A minibinder against the thioesterase PaaI

A phenylalanine on a short helix, lying beside the open edge of a β-sheet, was the landmark of the site on this target, the acyl-coenzyme A thioesterase PaaI from Crocinitomicaceae. The binder was a 63-residue miniprotein. All structures and outcomes here came from computational prediction, and none was confirmed by experiment.

Target sequence: MQPVKEISKAKMQRMLWMLGIFKIPLLAFCRPKLVSISEKEVTIGIHLRRRTRNHLGSMYFGALSVGADVSGGILAFYFAERYGLKISFAFKSFEAQFHKRAETDVTFHCTEGDKIKDLVMKAKDLGERQNEKVEIFAKDKSGTIVASFLLELSVKVK

Starting binder: GLSKREVLALLLLLADIISESDDPEEIKEVDRIAKELASAYEGASFDYDPDTGEVSIRVEFDN

The two are predicted to dock like this:
Amino acid sequence: MQPVKEISKAKMQRMLWMLGIFKIPLLAFCRPKLVSISEKEVTIGIHLRRRTRNHLGSMYFGALSVGADVSGGILAFYFAERYGLKISFAFKSFEAQFHKRAETDVTFHCTEGDKIKDLVMKAKDLGERQNEKVEIFAKDKSGTIVASFLLELSVKVK
Amino acid sequence: GLSKREVLALLLLLADIISESDDPEEIKEVDRIAKELASAYEGASFDYDPDTGEVSIRVEFDN
Repeated sequence: MQPVKEISKAKMQRMLWMLGIFKIPLLAFCRPKLVSISEKEVTIGIHLRRRTRNHLGSMYFGALSVGADVSGGILAFYFAERYGLKISFAFKSFEAQFHKRAETDVTFHCTEGDKIKDLVMKAKDLGERQNEKVEIFAKDKSGTIVASFLLELSVKVK
Repeated sequence: GLSKREVLALLLLLADIISESDDPEEIKEVDRIAKELASAYEGASFDYDPDTGEVSIRVEFDN
């Protein structure tokens, strides 16, 4: 199946804002920023601010988990929009390893765009809900991986 | 009972408490509480590695 349209970063950022404003207040509270997005990968940023920082100056694990959720999920909607599909999306499972305290701004990296594209297309082709696990890595400003996530995406095409 | 999203939120909170603590007895007690919470729900787990300080959390959202 050929893509229907190219999708701008600005459109995906607006989708993220609308989701945070109307559906997921914790997402809005953490203010995740879309740094970059392509067919292959996405990078989401969360600033270490008073709203995301504990009393010792580290980012809350809940804020890190928001960054992971956005990073793992946004590519499914990117492909849905690009191919003119409407999808039902949920997480089936969440797995996290917190390695180090995050004492700077954090970026969240998902480089499994091919896997997520295949997930969405398989859901379309089979007409059934499909699941896939994807890796996300949270990095501090020095490039150190402070947390690792394995998120199981669940997608059905409407 | 709690939903699995609520279980995850509580496990993340308990992990933050461990991460912020310098009291070995507090860490031990919070680890115990987190493991107990996770064990009450199928598909949930909590692990704290005292040698590395790493916390691992897993939650399945479907029953």

In the starting model, the binder's first helix laid L12, A15, D16 and S19 against that phenylalanine, target F61, while E20 reached the target loop at N54, H55 and L56. The binder's second strand extended the target's sheet, with V55, I57 and V59 making backbone hydrogen bonds to target F98, A96 and F94. Just beyond that strand, the binder had an F61 of its own, resting on target F91 through F94. Each design was made from the best sequence so far, called the parent sequence, and compared with it.

Design 1. L12F reduced predicted binding. In the binder's helix, L12 had nestled against target F61 and F98. The phenylalanine kept those neighbors and also reached G62, S65 and F94. Touching more of the target did not help, perhaps because a rigid ring fitted this space less comfortably than leucine.

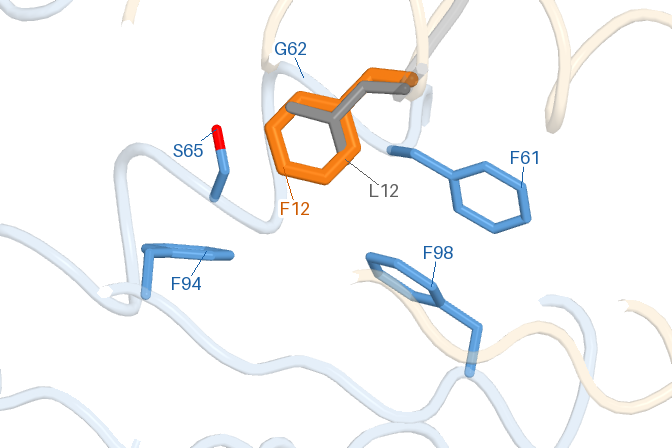
L12F among target F61, G62, S65, F94 and F98, with the old side chain in gray, the new one in orange and target residues in blue. Here and below, any dashes link polar atoms that lie close in one sampled model; some don't hold up in repeat predictions, and the text doesn't count them.

Design 2. With A15G, predicted binding improved. The alanine methyl had pressed on target F61, which glycine only grazed. Meanwhile, binder V55 came into contact with that ring and binder E20 gained a hydrogen bond to target S58. Glycine usually costs a helix some stability, but here the extra room may have let the binder settle around the ring. This became the parent sequence.

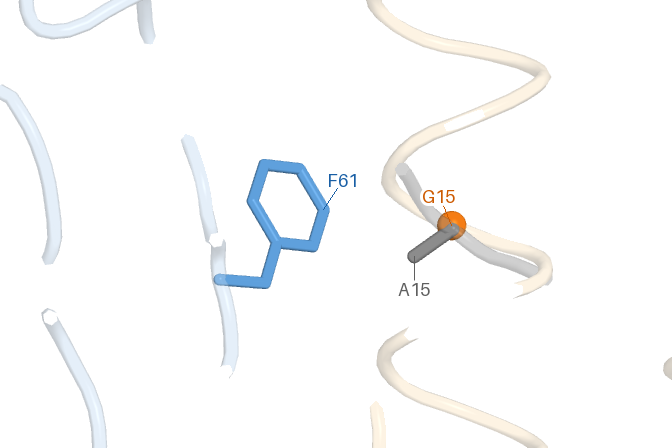
A15G beside target F61.

Design 3. E20Q + V55I + S56A improved predicted binding again. Glutamine stayed against target N54, H55 and L56, but exchanged the glutamate's hydrogen bonds to N54 and S58, and its salt bridge to R101, for a hydrogen bond to H55. On the strand, I55 kept the valine's backbone pairing and offered a larger hydrophobic side chain to target F61 and F98. Position 56 only brushed target A96 and Q97, before and after. No edit could be credited alone, and all three were carried forward.

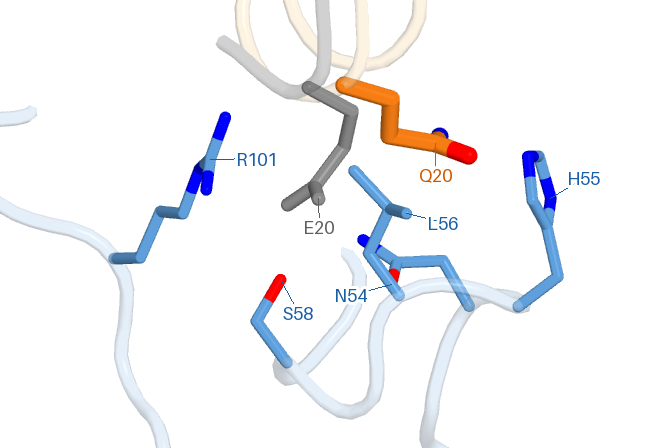
E20Q with target N54, H55, L56, S58 and R101.

Design 4. G15E + V59I + F61T greatly reduced predicted binding, and the model could no longer place the binder reliably. Glutamate put a long, charged side chain where glycine had left room for target F61. Threonine removed the binder ring that had covered target F91 through F94, and isoleucine enlarged a residue paired with F94. The first two looked the likelier causes, though this design could not separate them.

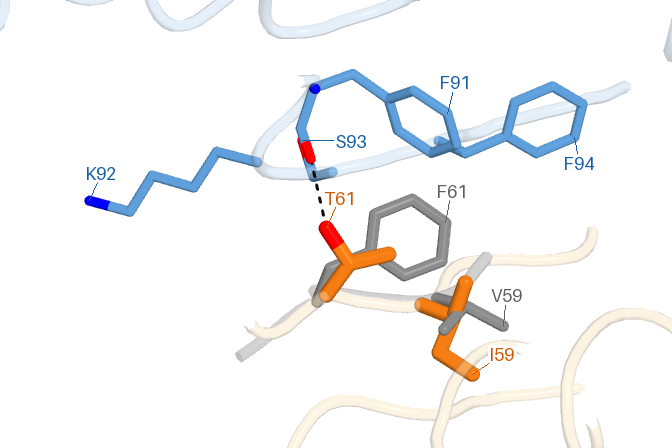
F61T and V59I near target F91, K92, S93 and F94.

Design 5. Predicted binding was sharply reduced by L12F + D16A + S19L. The ring at 12 again spread toward target G62, S65 and F94. D16 had lain against target Y60 and F61 and hydrogen-bonded to the F61 backbone, whereas alanine hardly reached the target. L19 still touched target F61 but lacked the backbone hydrogen bond from S19 to target R101, and binder Q20 lost touch with target N54. These losses plausibly added to the cost of L12F.

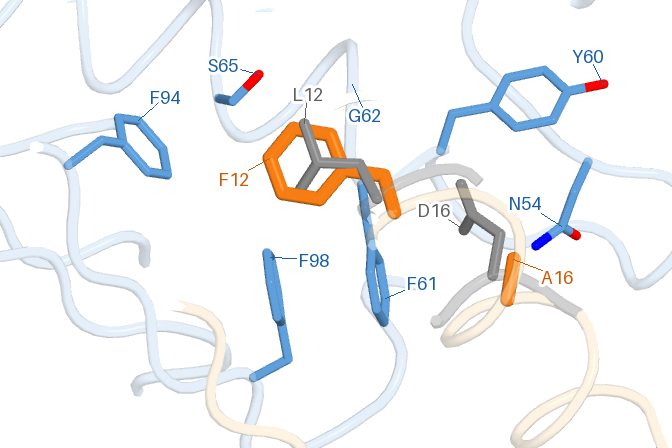
L12F and D16A with target N54, Y60, F61, G62, S65, F94 and F98.

Design 6. R5A + L8M + L12Y also left predicted binding much reduced. R5, which formed a salt bridge with target D69 at the start, by now only skimmed F91, and alanine made no lasting contact. M8 met target F94 as leucine had, while Y12 added S65 to its neighbors. Farther along, binder F61 came away from target F91 and S93, and binder E60 moved against S93. A bulky ring at 12 may have shifted the binder, but the other edits could have contributed.

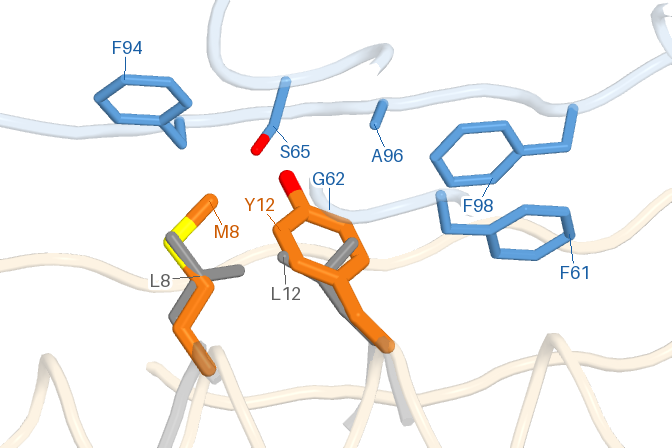
L12Y and L8M with target F61, G62, S65, F94, A96 and F98.

Design 7. G15A + Q20E + A56S, a return to three starting residues, reduced predicted binding. The methyl at 15 bore on target F61 again. E20 hydrogen-bonded to target N54 and lost contact with H55, while S56 remained peripheral. The result agreed with the preference for glycine in design 2, without isolating it.

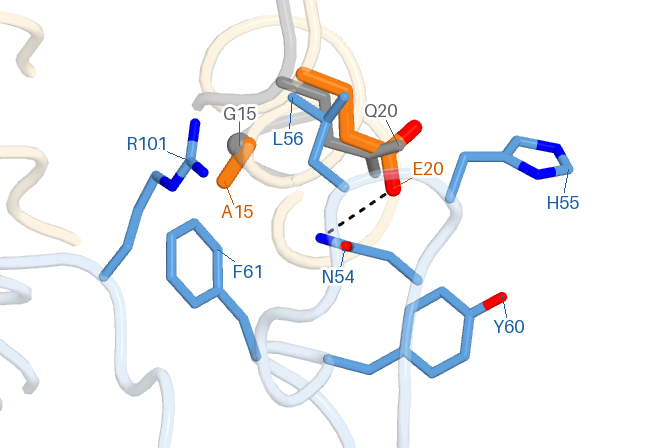
Q20E and G15A with target N54, H55, L56, Y60, F61 and R101.

Design 8. After Q20M, predicted binding was essentially unchanged. Methionine lay along target N54, H55 and L56 as glutamine had, without the hydrogen bond to H55. That bond therefore seemed dispensable when a side chain of similar length covered the loop. The parent sequence kept Q20.

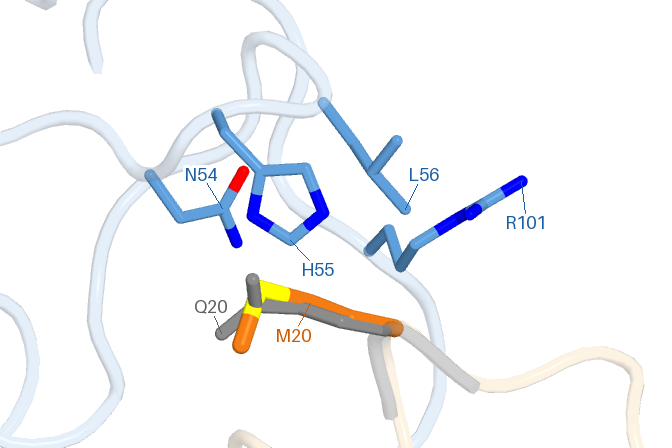
Q20M against target N54, H55, L56 and R101.

Design 9. R5E + L13R + D47N improved predicted binding. Position 5 gave up its faint contact with target F91, and neither 13, in the helix, nor 47, in the first strand, held a stable contact before or after. The contacts did not explain the gain, which may have come from redistributed charge or an effect on the binder's own fold. All three edits entered the parent sequence.

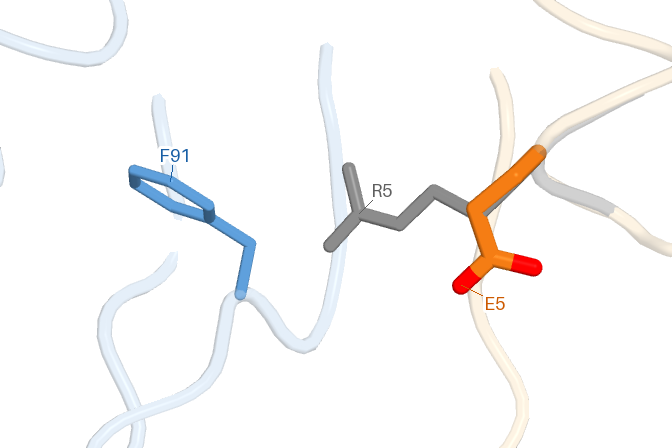
R5E near target F91.

Design 10. V59I on its own left predicted binding about the same. Both β-branched residues suit a strand, and both made the backbone hydrogen bond to target F94. This pointed further toward G15E or F61T as the trouble in design 4. Valine stayed.

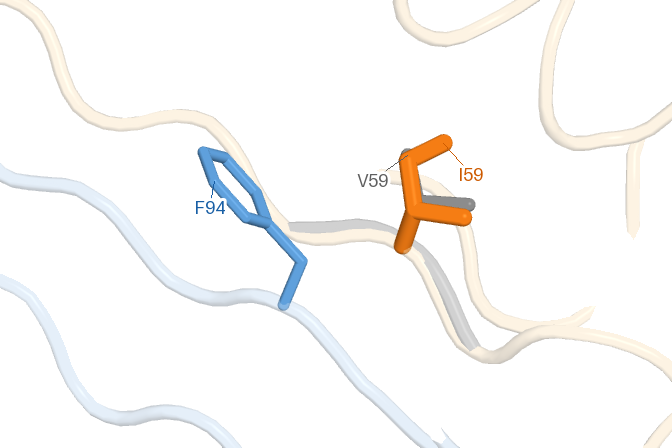
V59I opposite target F94.

Design 11. L12Y + F61S + N63K produced a large reduction in predicted binding. Y12 reached target G62 and hydrogen-bonded to S65, but binder S19 lost contact with target F61. In the binder's tail, S61 still paired with target K92, yet no longer covered F91, S93 or F94. N63 had rested on target A90 and hydrogen-bonded to the F91 backbone, and lysine did neither. The tyrosine's new bond evidently could not make up for the combined changes.

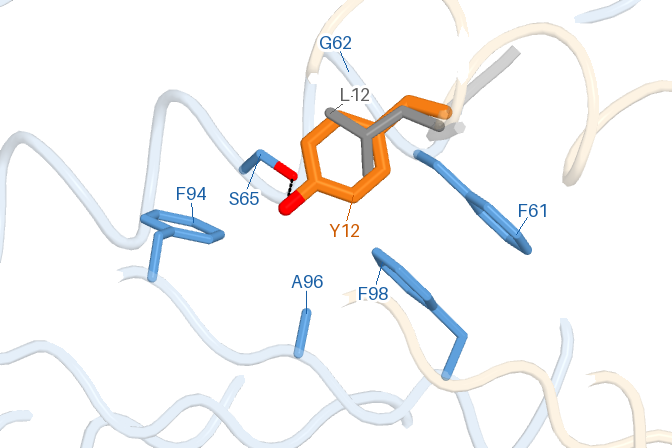
L12Y with target F61, G62, S65, F94, A96 and F98.

Design 12. With L12F + S19P + Q20T, predicted binding was greatly reduced and no dependable arrangement emerged. Besides the ring already disfavored at 12, proline probably distorted the helix end, where S19 had met target F61 and R101. Threonine may also have been too short to follow glutamine along the target's N54 to L56 loop.

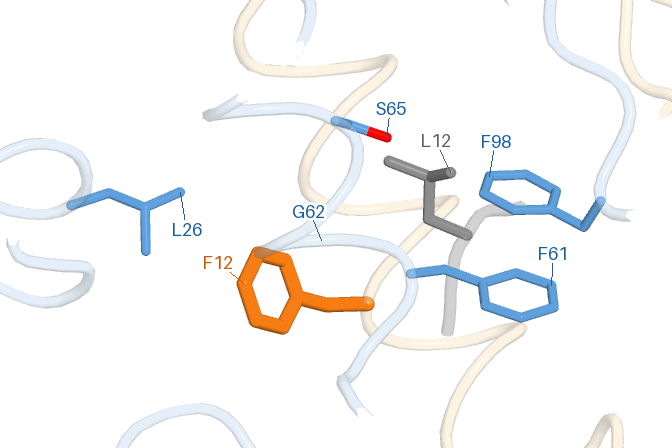
L12F, superposed on the parent sequence's pose, with target L26, F61, G62, S65 and F98.

Design 13. The single edit L12N reduced predicted binding severely, leaving the binder's position uncertain. Asparagine is close to leucine in shape, but its polar amide would be poorly satisfied against target F61 and F98. Together with design 1, this suggested that the position needed both hydrophobicity and moderate size.

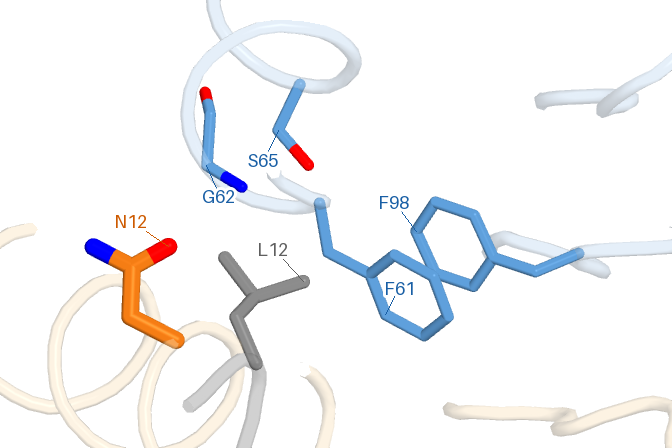
L12N, overlaid on the parent sequence's pose, with target F61, G62, S65 and F98.

Design 14. E60R left predicted binding effectively unchanged. Either side chain at this strand position only glanced off target K92 and S93, so the charge reversal had little to act on. Binder N63 gained a backbone hydrogen bond to target K92 without evident benefit, and E60 was retained.

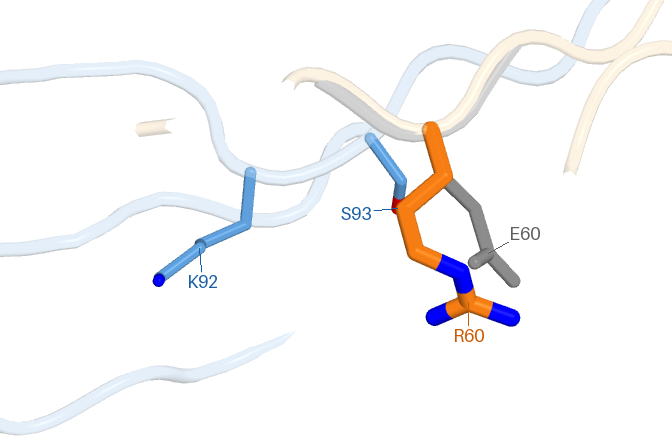
E60R beside target K92 and S93.

Design 15. For L12W + A56L + R58Q, predicted binding was much reduced, with no credible docked model. Tryptophan put a still larger ring against target F61 and F98, leucine added bulk near A96 and Q97, and glutamine could not keep the salt bridge from binder R58 to target E95. Crowding at 12 was a reasonable but unproven explanation.

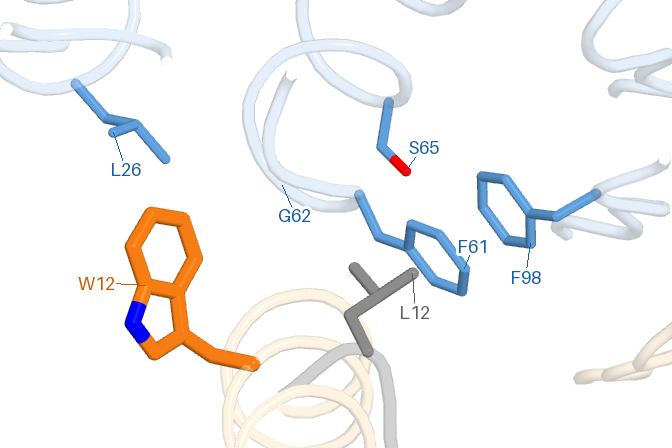
L12W, placed on the parent sequence's pose, with target L26, F61, G62, S65 and F98.

Design 16. L12N + S21T + A56S strongly reduced predicted binding, again without a trustworthy placement. S21, in a binder loop, had made no persistent contact, and A56 only a marginal one. Putting asparagine against the target's aromatic patch had been enough to do this in design 13, so it probably sufficed here.

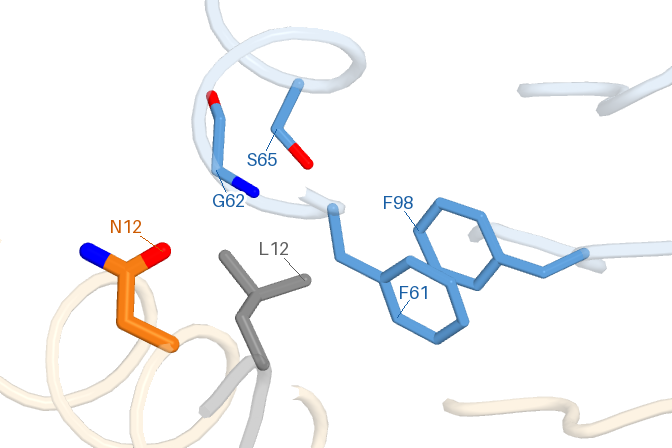
L12N, mapped onto the parent sequence's pose, with target F61, G62, S65 and F98.

Design 17. D16N + Q20E + R58K left predicted binding near that of the parent sequence. N16 preserved the contacts with target Y60 and F61, including the bond to the F61 backbone, so a charge there seemed unnecessary. E20 again traded target H55 for a hydrogen bond to N54. K58 kept the salt bridge to target E95 and no longer sat close to the like-charged K133. Small gains and losses may have cancelled, and none of the edits was kept.

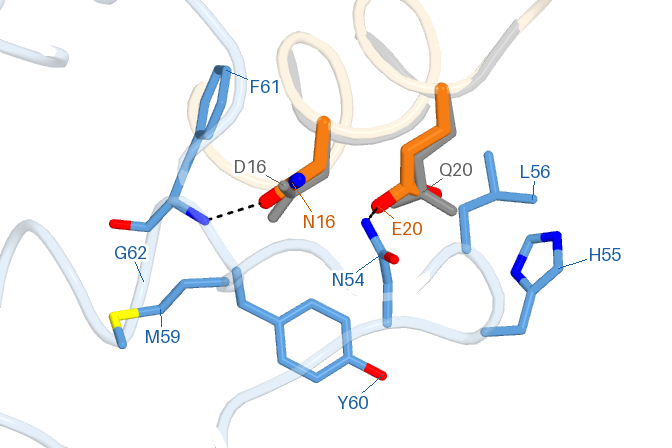
Q20E and D16N with target N54, H55, L56, M59, Y60, F61 and G62.

Design 18. Predicted binding was practically unchanged by E60D. The shorter acid made the same fleeting contact with target K92 and S93. Like design 14, this suggested that the side chain contributed little, and the parent sequence stood.

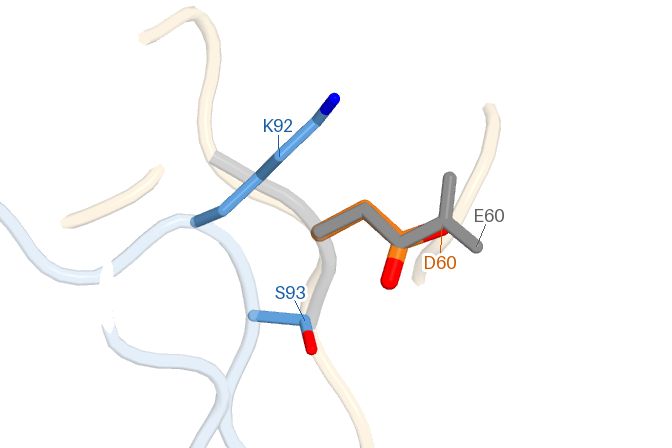
E60D beside target K92 and S93.

The best binder was design 9, which carried R5E + L13R + A15G + E20Q + D47N + V55I + S56A. Its interface was modelled with confidence, and its predicted binding was greatly improved over the start.

Final binder: GLSKEEVLALLLRLGDIISQSDDPEEIKEVDRIAKELASAYEGASFNYDPDTGEIAIRVEFDN

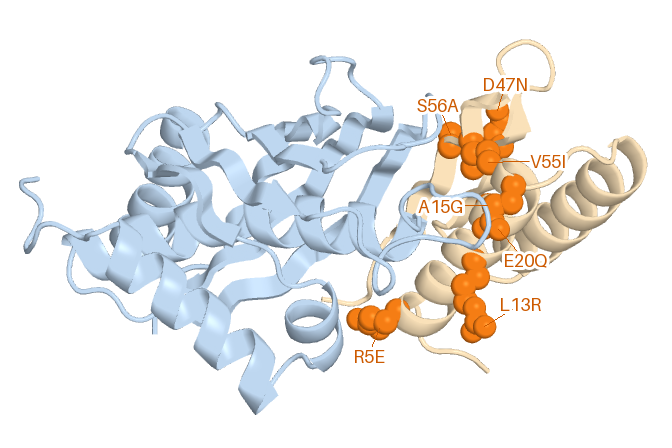
The final complex, with the target in pale blue, the binder in pale orange and side chains that differ from the start as orange spheres.

The predictions favored a binder that paired with the target's sheet edge while fitting closely around target F61 and F98. On the helix, that meant leucine at 12, glycine at 15 and a short hydrogen-bonding residue at 16, aspartate or apparently asparagine. L8 covered target F94, S19 lay by target F61 and R101, and either glutamine or methionine served at 20. On the strand, binder 55, 57 and 59 supplied the backbone pairing, with isoleucine at 55 against the aromatic patch and valine or isoleucine at 59. A positive residue at 58 met target E95, while 60 tolerated either charge. Binder F61 and N63 covered target A90 through F94 and looked worth keeping, although they were changed only alongside other edits. The clearest things to avoid were aromatic or polar residues at 12 and added bulk at 15. Combinations that removed the hydrogen bond at 16, put proline at 19 or took away the binder's ring at 61 were also disfavored.